# Fitting a minibinder to a DUF2129 domain

A binder for this site has to cover an aromatic strand surface while satisfying the hydroxyl groups, backbone groups and charges in and around it. Hiding a ring from water is usually favorable, but hiding a polar group is costly unless it finds a partner. The target is a DUF2129 domain-containing protein from Thermoactinomycetaceae, and the binder is an 85-residue helical minibinder.

Target sequence: MSIEIAERLGLAVWVKDLKAARSLGRMGNIHYVSKRLKYVFLYIDGRKADRMIPRIERMPFVTRVERSLRRELATEFHS

Starting binder: NDPYEMDPDTMLLIGLDFGQSIIELARKYGLPEIEEEMNFILSKMKEAVAKIRAGEKADELQYYNDRVNALRGRIMRIIKELEAQ

The predicted pose of the binder on its target:
């Protein structure tokens, strides 16, 4: 069995309402949720970033999306 | 250039916020080396941002930001192992 390594892109997703933040888990892997500053740090598939970032930005509870310069290399299985 | 690129001040703000949550976890589980390492990393991020504000290059900012995230992975693994016993 081969292990695929995919390039992950980190996003800071600023939100109006943290109650809706769980729905961001459908878009990627939620790494951290800041109640104090109202953002979600999310990892997404970097290959899909051009399509996914605008989709996230248009969600009604999202105020701003910022791309981290850091790239994360996944070393585990992904589906 | 990149309209979504995170600027250094935001990277520091998120790093400080995220780093504080890791420090609190380290205190809760009695992991003073992790607390000390996080404080060091955050101080280095502050220095790097100050250099950028002064018009200097600070390529180390991204390196220390990556270390913040790596340290979270490390503490979460330790906590998981402690709670499994």
């Amino acid at each position: 069995m081969s292990i695929e390594i995919a390039e992950r892109l980190g996003l800071a997703v600023w939100v109006k309402d943290l109650k809706a933040a769980r729905s961001l888990g459908r878009m990627g892997n939620i790494h951290y949720v800041s109640k104090r500053l109202k953002y979600v740090f999310l990892y997404i598939d970097g290959r899909k970033a051009d399509r996914m970032i605008p989709r996230i930005e248009r969600m009604p509870f999202v105020t701003r999306v910022e791309r981290s310069l850091r790239r994360e290399l996944a070393t585990e299985f992904h589906s | 250039n990149d309209p979504y690129e995170m600027d250094p001040d935001t990277m520091l703000l998120i790093g400080l916020d995220f780093g504080q949550s890791i420090i609190e976890l380290a205190r809760k589980y009695g992991l003073p080396e992790i607390e000390e390492e996080m404080n060091f990393i955050l101080s280095k991020m502050k220095e790097a941002v100050a250099k950028i504000r002064a018009g200097e290059k600070a390529d180390e900012l991204q390196y220390y930001n990556d270390r913040v995230n790596a340290l979270r992975g490390r503490i979460m693994r330790i906590i998981k192992e402690l709670e499994a016993q």

Nothing here has been tested at the bench: both the structures and the effects on binding come from a model. Each candidate is made from, and compared with, the best design so far, called the reference.

## Y4M and E5V

What happens when the binder's opening loop takes methionine for Tyr4 and valine for Glu5? Predicted affinity is lower, and the starting design remains the reference.

Binder Tyr4 lies against target Ile53, Glu57 and Arg67, hydrogen bonds to Glu57 and pairs its backbone with that of Arg67. Binder Glu5 rests on target Leu69. The candidate cannot be placed reliably, so its contacts are unknown, and the two replacements cannot be judged separately.

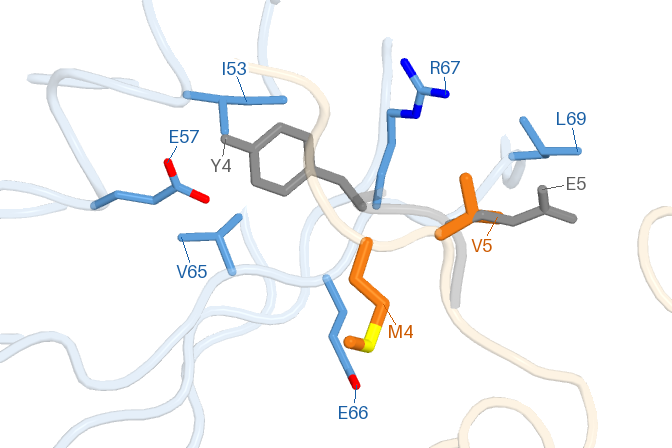
Y4M and E5V near target Ile53, Glu57, Arg67 and Leu69, with old side chains in gray, new ones in orange and target residues in blue. The close-ups each come from a single predicted structure, whose polar contacts are dashed; the text follows the consensus of the predictions, so the two can differ.

## Y4I

How does isoleucine alone fare at binder position 4? It is predicted to diminish binding and is dropped.

Again, no dependable bound structure emerges. Isoleucine is hydrophobic but has neither a ring nor a hydroxyl, which suggests that greasiness is not enough beside target Ile53 and Glu57.

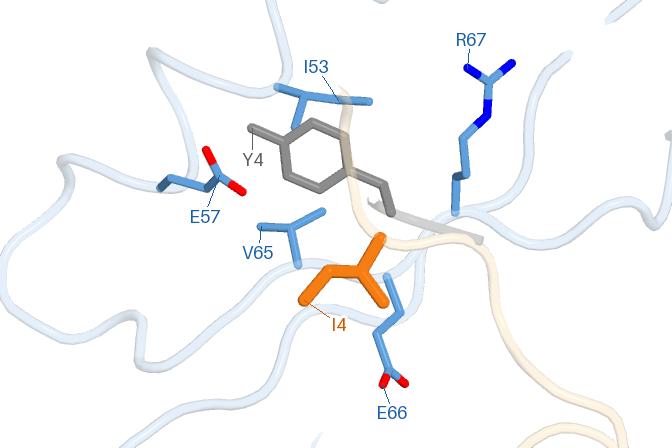
Y4I beside target Ile53, Glu57 and Arg67.

## D2S

What does serine do in place of Asp2 in the same binder loop? The predicted effect is negative, so aspartate stays.

Binder Asp2 lies against target Arg67 and forms a salt bridge with it. The candidate's placement is uncertain, but a neutral serine cannot supply that charge pairing, a plausible reason for the loss.

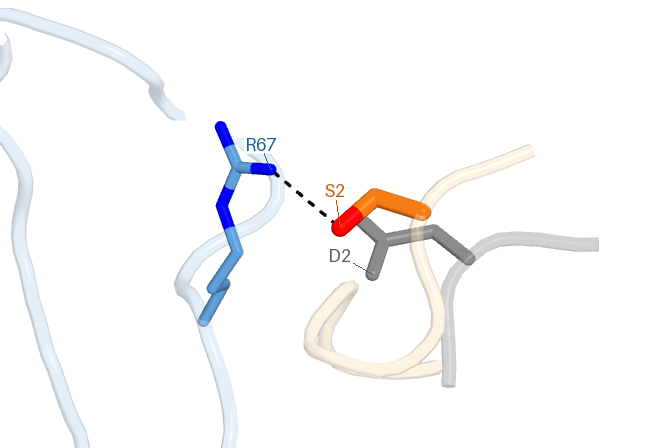
D2S next to target Arg67.

## Y4A and D17T

What if binder Tyr4 becomes alanine while Asp17, in the first helix, becomes threonine? This candidate is expected to be a weaker binder and is set aside.

Binder Asp17 hydrogen bonds to target Tyr32, Ser34 and Tyr39, forms a salt bridge with Arg36 and touches Leu37. Uncharged threonine probably cannot sustain that network, and alanine removes the ring at position 4. Either replacement could be responsible, and there is no trustworthy pose to consult.

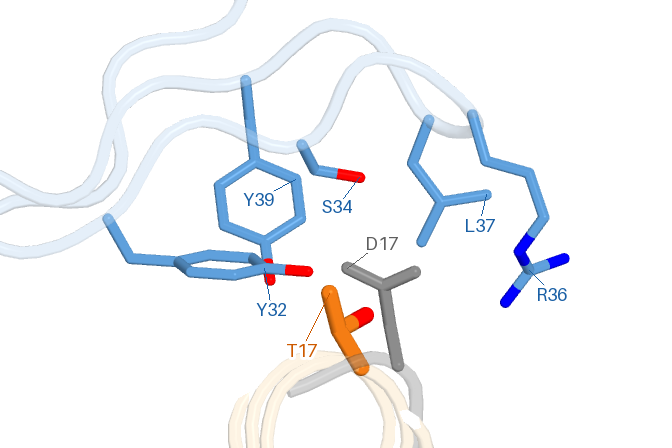
D17T laid onto the earlier design's pose, among target Tyr32, Ser34, Arg36, Leu37 and Tyr39.

## I14L and F18I

How does the binder's first helix respond to leucine at 14 and isoleucine at 18? The modelled interface improves, and this candidate becomes the reference.

Binder Leu14 keeps the contacts with target Trp14 and Tyr39 and also reaches Phe41. Binder Ile18 sits against target Tyr32, as the phenylalanine does, and binder Arg72 gains contact with that same ring. The helix may fit the aromatic surface better, though this comparison cannot assign the gain to either replacement.

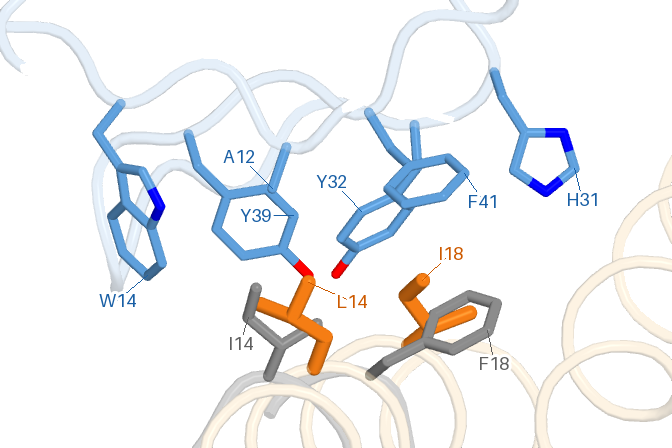
I14L and F18I facing target Trp14, Tyr32, Tyr39 and Phe41.

## Y4L

What comes of putting leucine in place of binder Tyr4? Predicted affinity is lower, and the reference keeps its tyrosine.

Binder Leu4 still touches target Ile53 and Arg67 and preserves the backbone pairing, but both the packing and the hydrogen bond with target Glu57 disappear. Reaching that glutamate may be what sets tyrosine apart from leucine and isoleucine alike.

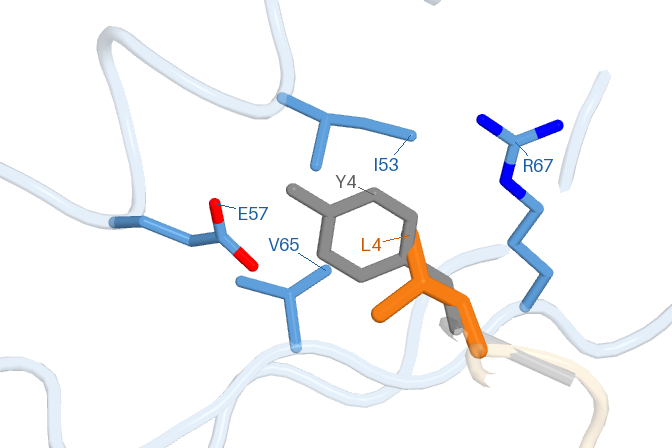
Y4L with target Ile53, Glu57, Val65 and Arg67.

## E5N

How does asparagine compare with glutamate at binder loop position 5? The modelled interface deteriorates, so Glu5 is retained.

Binder Glu5 leans on target Leu69, whereas Asn5 only grazes target Arg67. Even a charged side chain can pack through its carbon stem, and asparagine's may be too short to do so here.

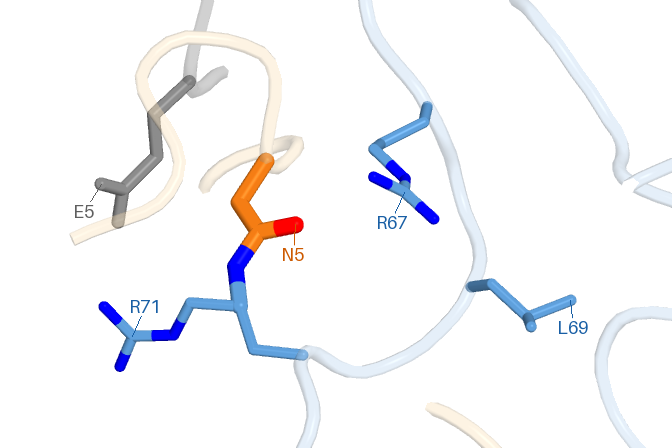
E5N near target Arg67, Leu69 and Arg71.

## R72Y

What follows when Arg72 in the binder's third helix becomes tyrosine? The replacement is predicted to boost binding and enters the reference.

Both side chains lie against target His31 and Tyr32, but a rigid ring may suit those aromatic neighbors better than a flexible, charged chain. Elsewhere, binder Ser21 gains a hydrogen bond to target Tyr32, while binder Tyr4 loses its packing against target Arg67.

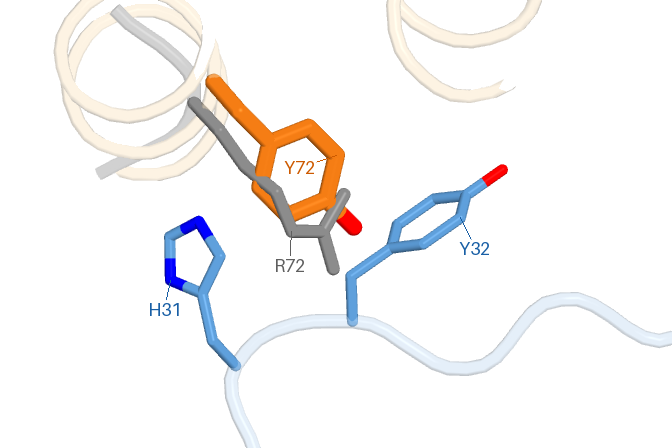
R72Y alongside target His31 and Tyr32.

## L14I

What is the effect of returning binder position 14 to isoleucine? Predicted affinity is higher, and Ile14 is carried forward.

In this background both isomers touch target Trp14 and Tyr39, and binder Asp17 even loses its hydrogen bond to target Tyr32, so the contacts do not explain the gain. The result hints that the earlier paired gain comes from F18I, although the arrival of binder Tyr72 makes the comparison imperfect.

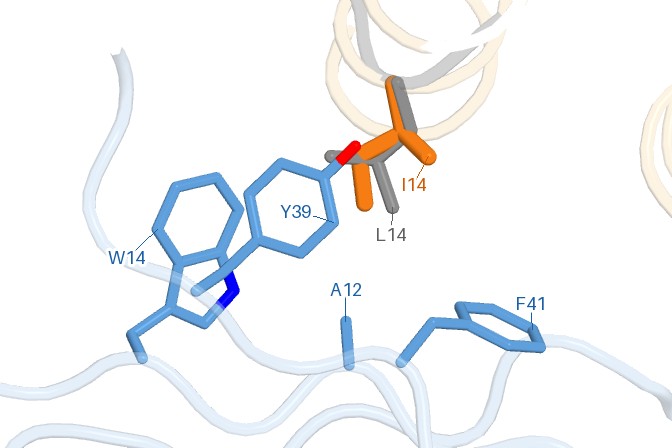
L14I among target Ala12, Trp14, Tyr39 and Phe41.

## D7S

What happens if Asp7 in the binder's opening loop becomes serine? The predicted effect is roughly neutral, and the reference is unchanged.

Binder Asp7 sits near target Glu66, another negative charge, while Ser7 just brushes that residue. Removing a repulsion might seem helpful, but water may already screen this one well enough that it costs little.

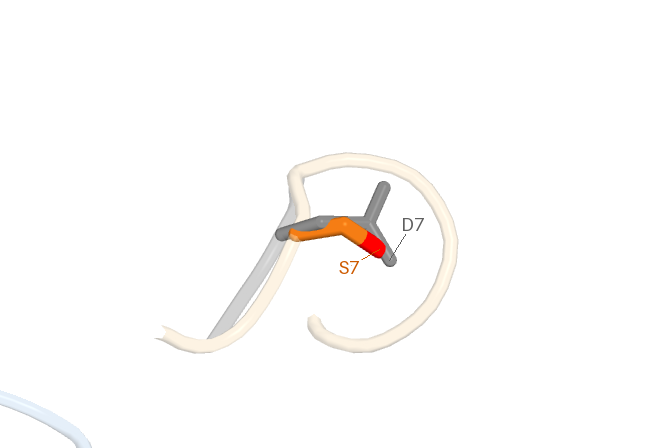
D7S, with no target residue near enough to be drawn.

## N1D and N69S

How does the binder fare with aspartate at its first residue and serine at position 69 in the third helix? The pair is predicted to diminish binding, and neither is kept.

Binder position 1 makes no lasting target contact in either form. Binder Ser69 preserves a backbone hydrogen bond with target His31 and adds a hydrogen bond to Tyr43, but loses the asparagine's packing against His31 and Phe41. That loss may outweigh the new bond, though an effect of N1D cannot be excluded.

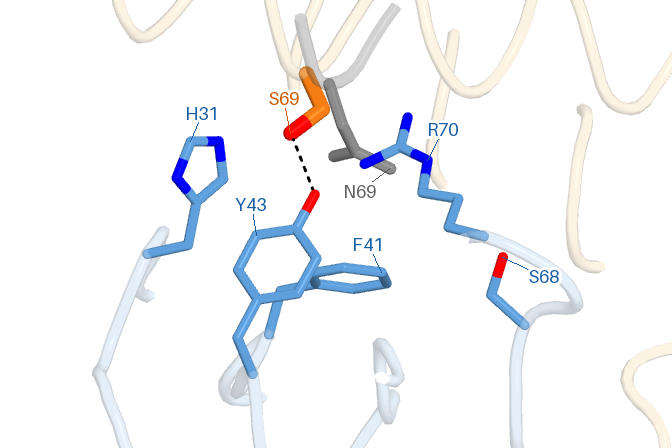
N69S near target His31, Phe41 and Tyr43.

## M6W and D66L

What do tryptophan at binder loop position 6 and leucine at third-helix position 66 do together? Predicted affinity is far lower, and the reference stands.

Binder Met6 touches target Ala12, Glu66, Arg67 and Ser68 and pairs its backbone with Arg67. Tryptophan keeps all of this, reaches target Phe41 and adds hydrogen bonds to the backbone of Glu66 and Arg67. Binder position 66 shifts from target Leu69 to target Glu72, and binder Tyr4 regains its packing with target Arg67.

These contacts do not account for so large a drop. Crowding by tryptophan and loss of the aspartate are both possible causes.

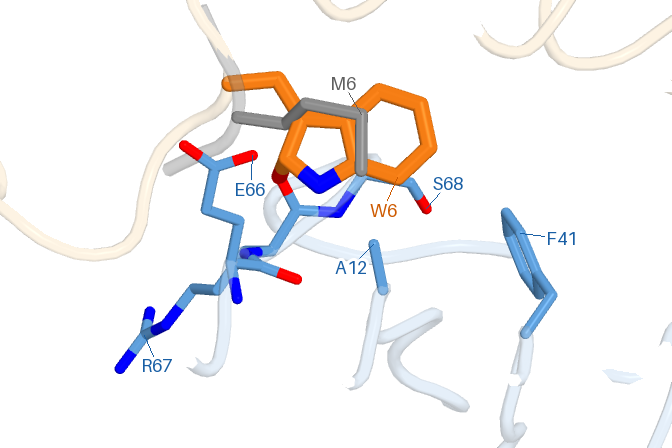
M6W among target Ala12, Phe41, Glu66, Arg67 and Ser68.

## Y72M

How does methionine compare with tyrosine at binder position 72? The modelled interface deteriorates sharply, so Tyr72 stays.

Methionine still meets target His31 and Tyr32, while binder Gln62 loses contact with target Arg70. Arginine and methionine both reach the same neighbors as tyrosine yet rank below it, which suggests that a flat ring matters more than simple proximity.

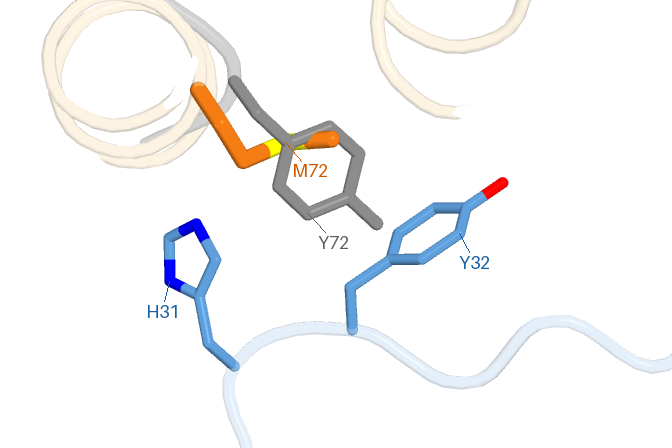
Y72M beside target His31 and Tyr32.

## Y4Q and I14Y

What if the binder carries glutamine at 4 and tyrosine at 14? It is expected to be a much weaker binder, and both replacements are discarded.

In the reference, binder Tyr4 engages target Ile53 and Glu57, and binder Ile14 rests on target Trp14 and Tyr39. The model finds no convincing arrangement for the candidate. Glutamine may offer too little packing surface, and tyrosine may be too bulky at 14, but their effects are not separated.

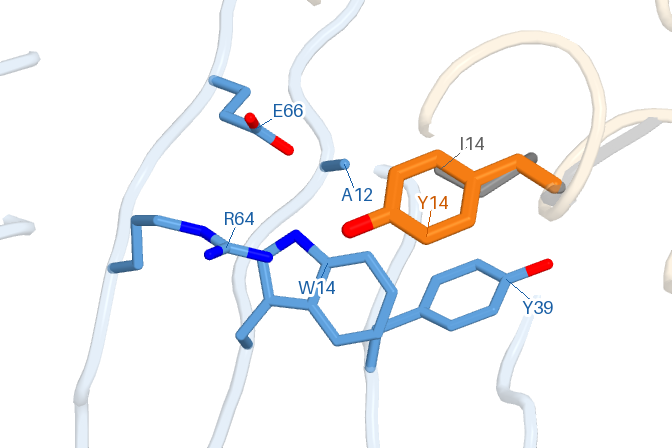
I14Y laid onto the earlier design's pose, near target Trp14, Tyr39, Arg64 and Glu66.

## I18M and N65F

What results from methionine at 18 in the binder's first helix and phenylalanine at 65 in its third? The predicted effect is positive, and both join the reference.

Binder Met18 touches target Tyr32, just as isoleucine does. At binder position 65, a hydrogen bond to target Ser68 gives way to packing against Ser68 and Phe41. Covering more aromatic surface is a plausible benefit, but neither replacement is tested alone.

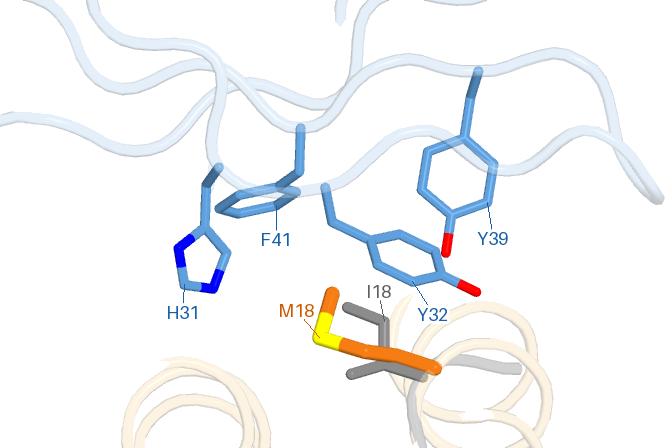
I18M near target His31, Tyr32, Tyr39 and Phe41.

## M18I and S21W

How does the binder's first helix fare with isoleucine back at 18 and tryptophan at 21? Predicted affinity is lower, so Met18 and Ser21 remain.

Both positions still touch target Tyr32. However, the serine's hydrogen bonds to target Tyr32 and Arg36 vanish, as does a backbone hydrogen bond between binder Asp17 and target Arg36. A large ring may disturb this polar cluster, and losing methionine may also contribute.

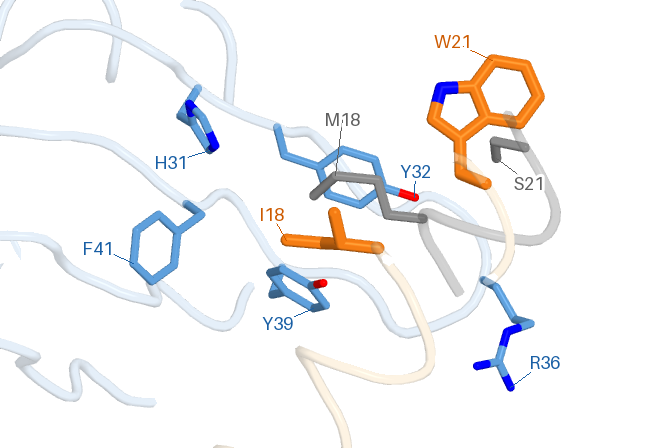
M18I and S21W facing target Tyr32, Arg36 and Tyr39.

## The final design and the target's preferences

The best design overall is the reference established by I18M and N65F. It differs from the start by F18M, N65F and R72Y, is expected to be a far stronger binder, and has a confidently modelled interface.

Final binder: NDPYEMDPDTMLLIGLDMGQSIIELARKYGLPEIEEEMNFILSKMKEAVAKIRAGEKADELQYYFDRVNALYGRIMRIIKELEAQ

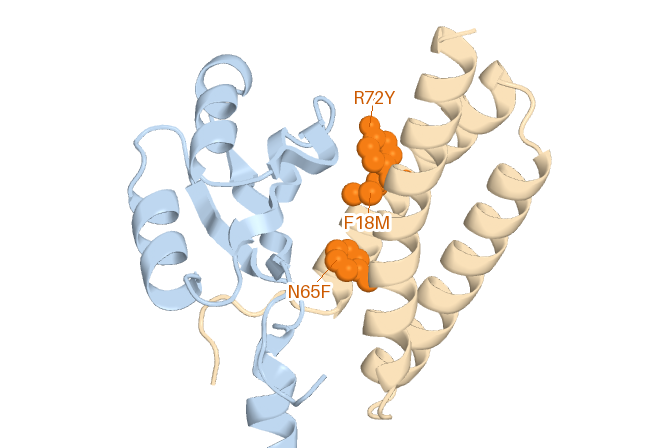
The whole final complex, with the target in pale blue, the binder in pale orange and the side chains that differ from the start as orange spheres.

In the binder's opening loop, the predictions favor a negative charge at 2 for target Arg67, tyrosine at 4 for target Ile53 and Glu57, and glutamate over asparagine at 5. The backbones of binder Tyr4 and Met6 pair with that of target Arg67.

Along the first helix, they favor medium-sized hydrophobic side chains, with binder Ile14 on target Trp14 and Tyr39 and binder Met18 on target Tyr32. Beside these, the small polar binder residues Asp17 and Ser21 serve the target's hydroxyls and Arg36. In the third helix, the favored design sets binder Phe65, Asn69 and Tyr72 across target Phe41, His31 and Tyr32, with the clearest evidence for the ring at 72.

The predictions argue against aliphatic side chains at binder position 4, flexible ones at 72 and removing the charge at 2. More tentatively, because these come only from paired replacements, they disfavor large rings at 6, 14 and 21, threonine at 17 and serine at 69.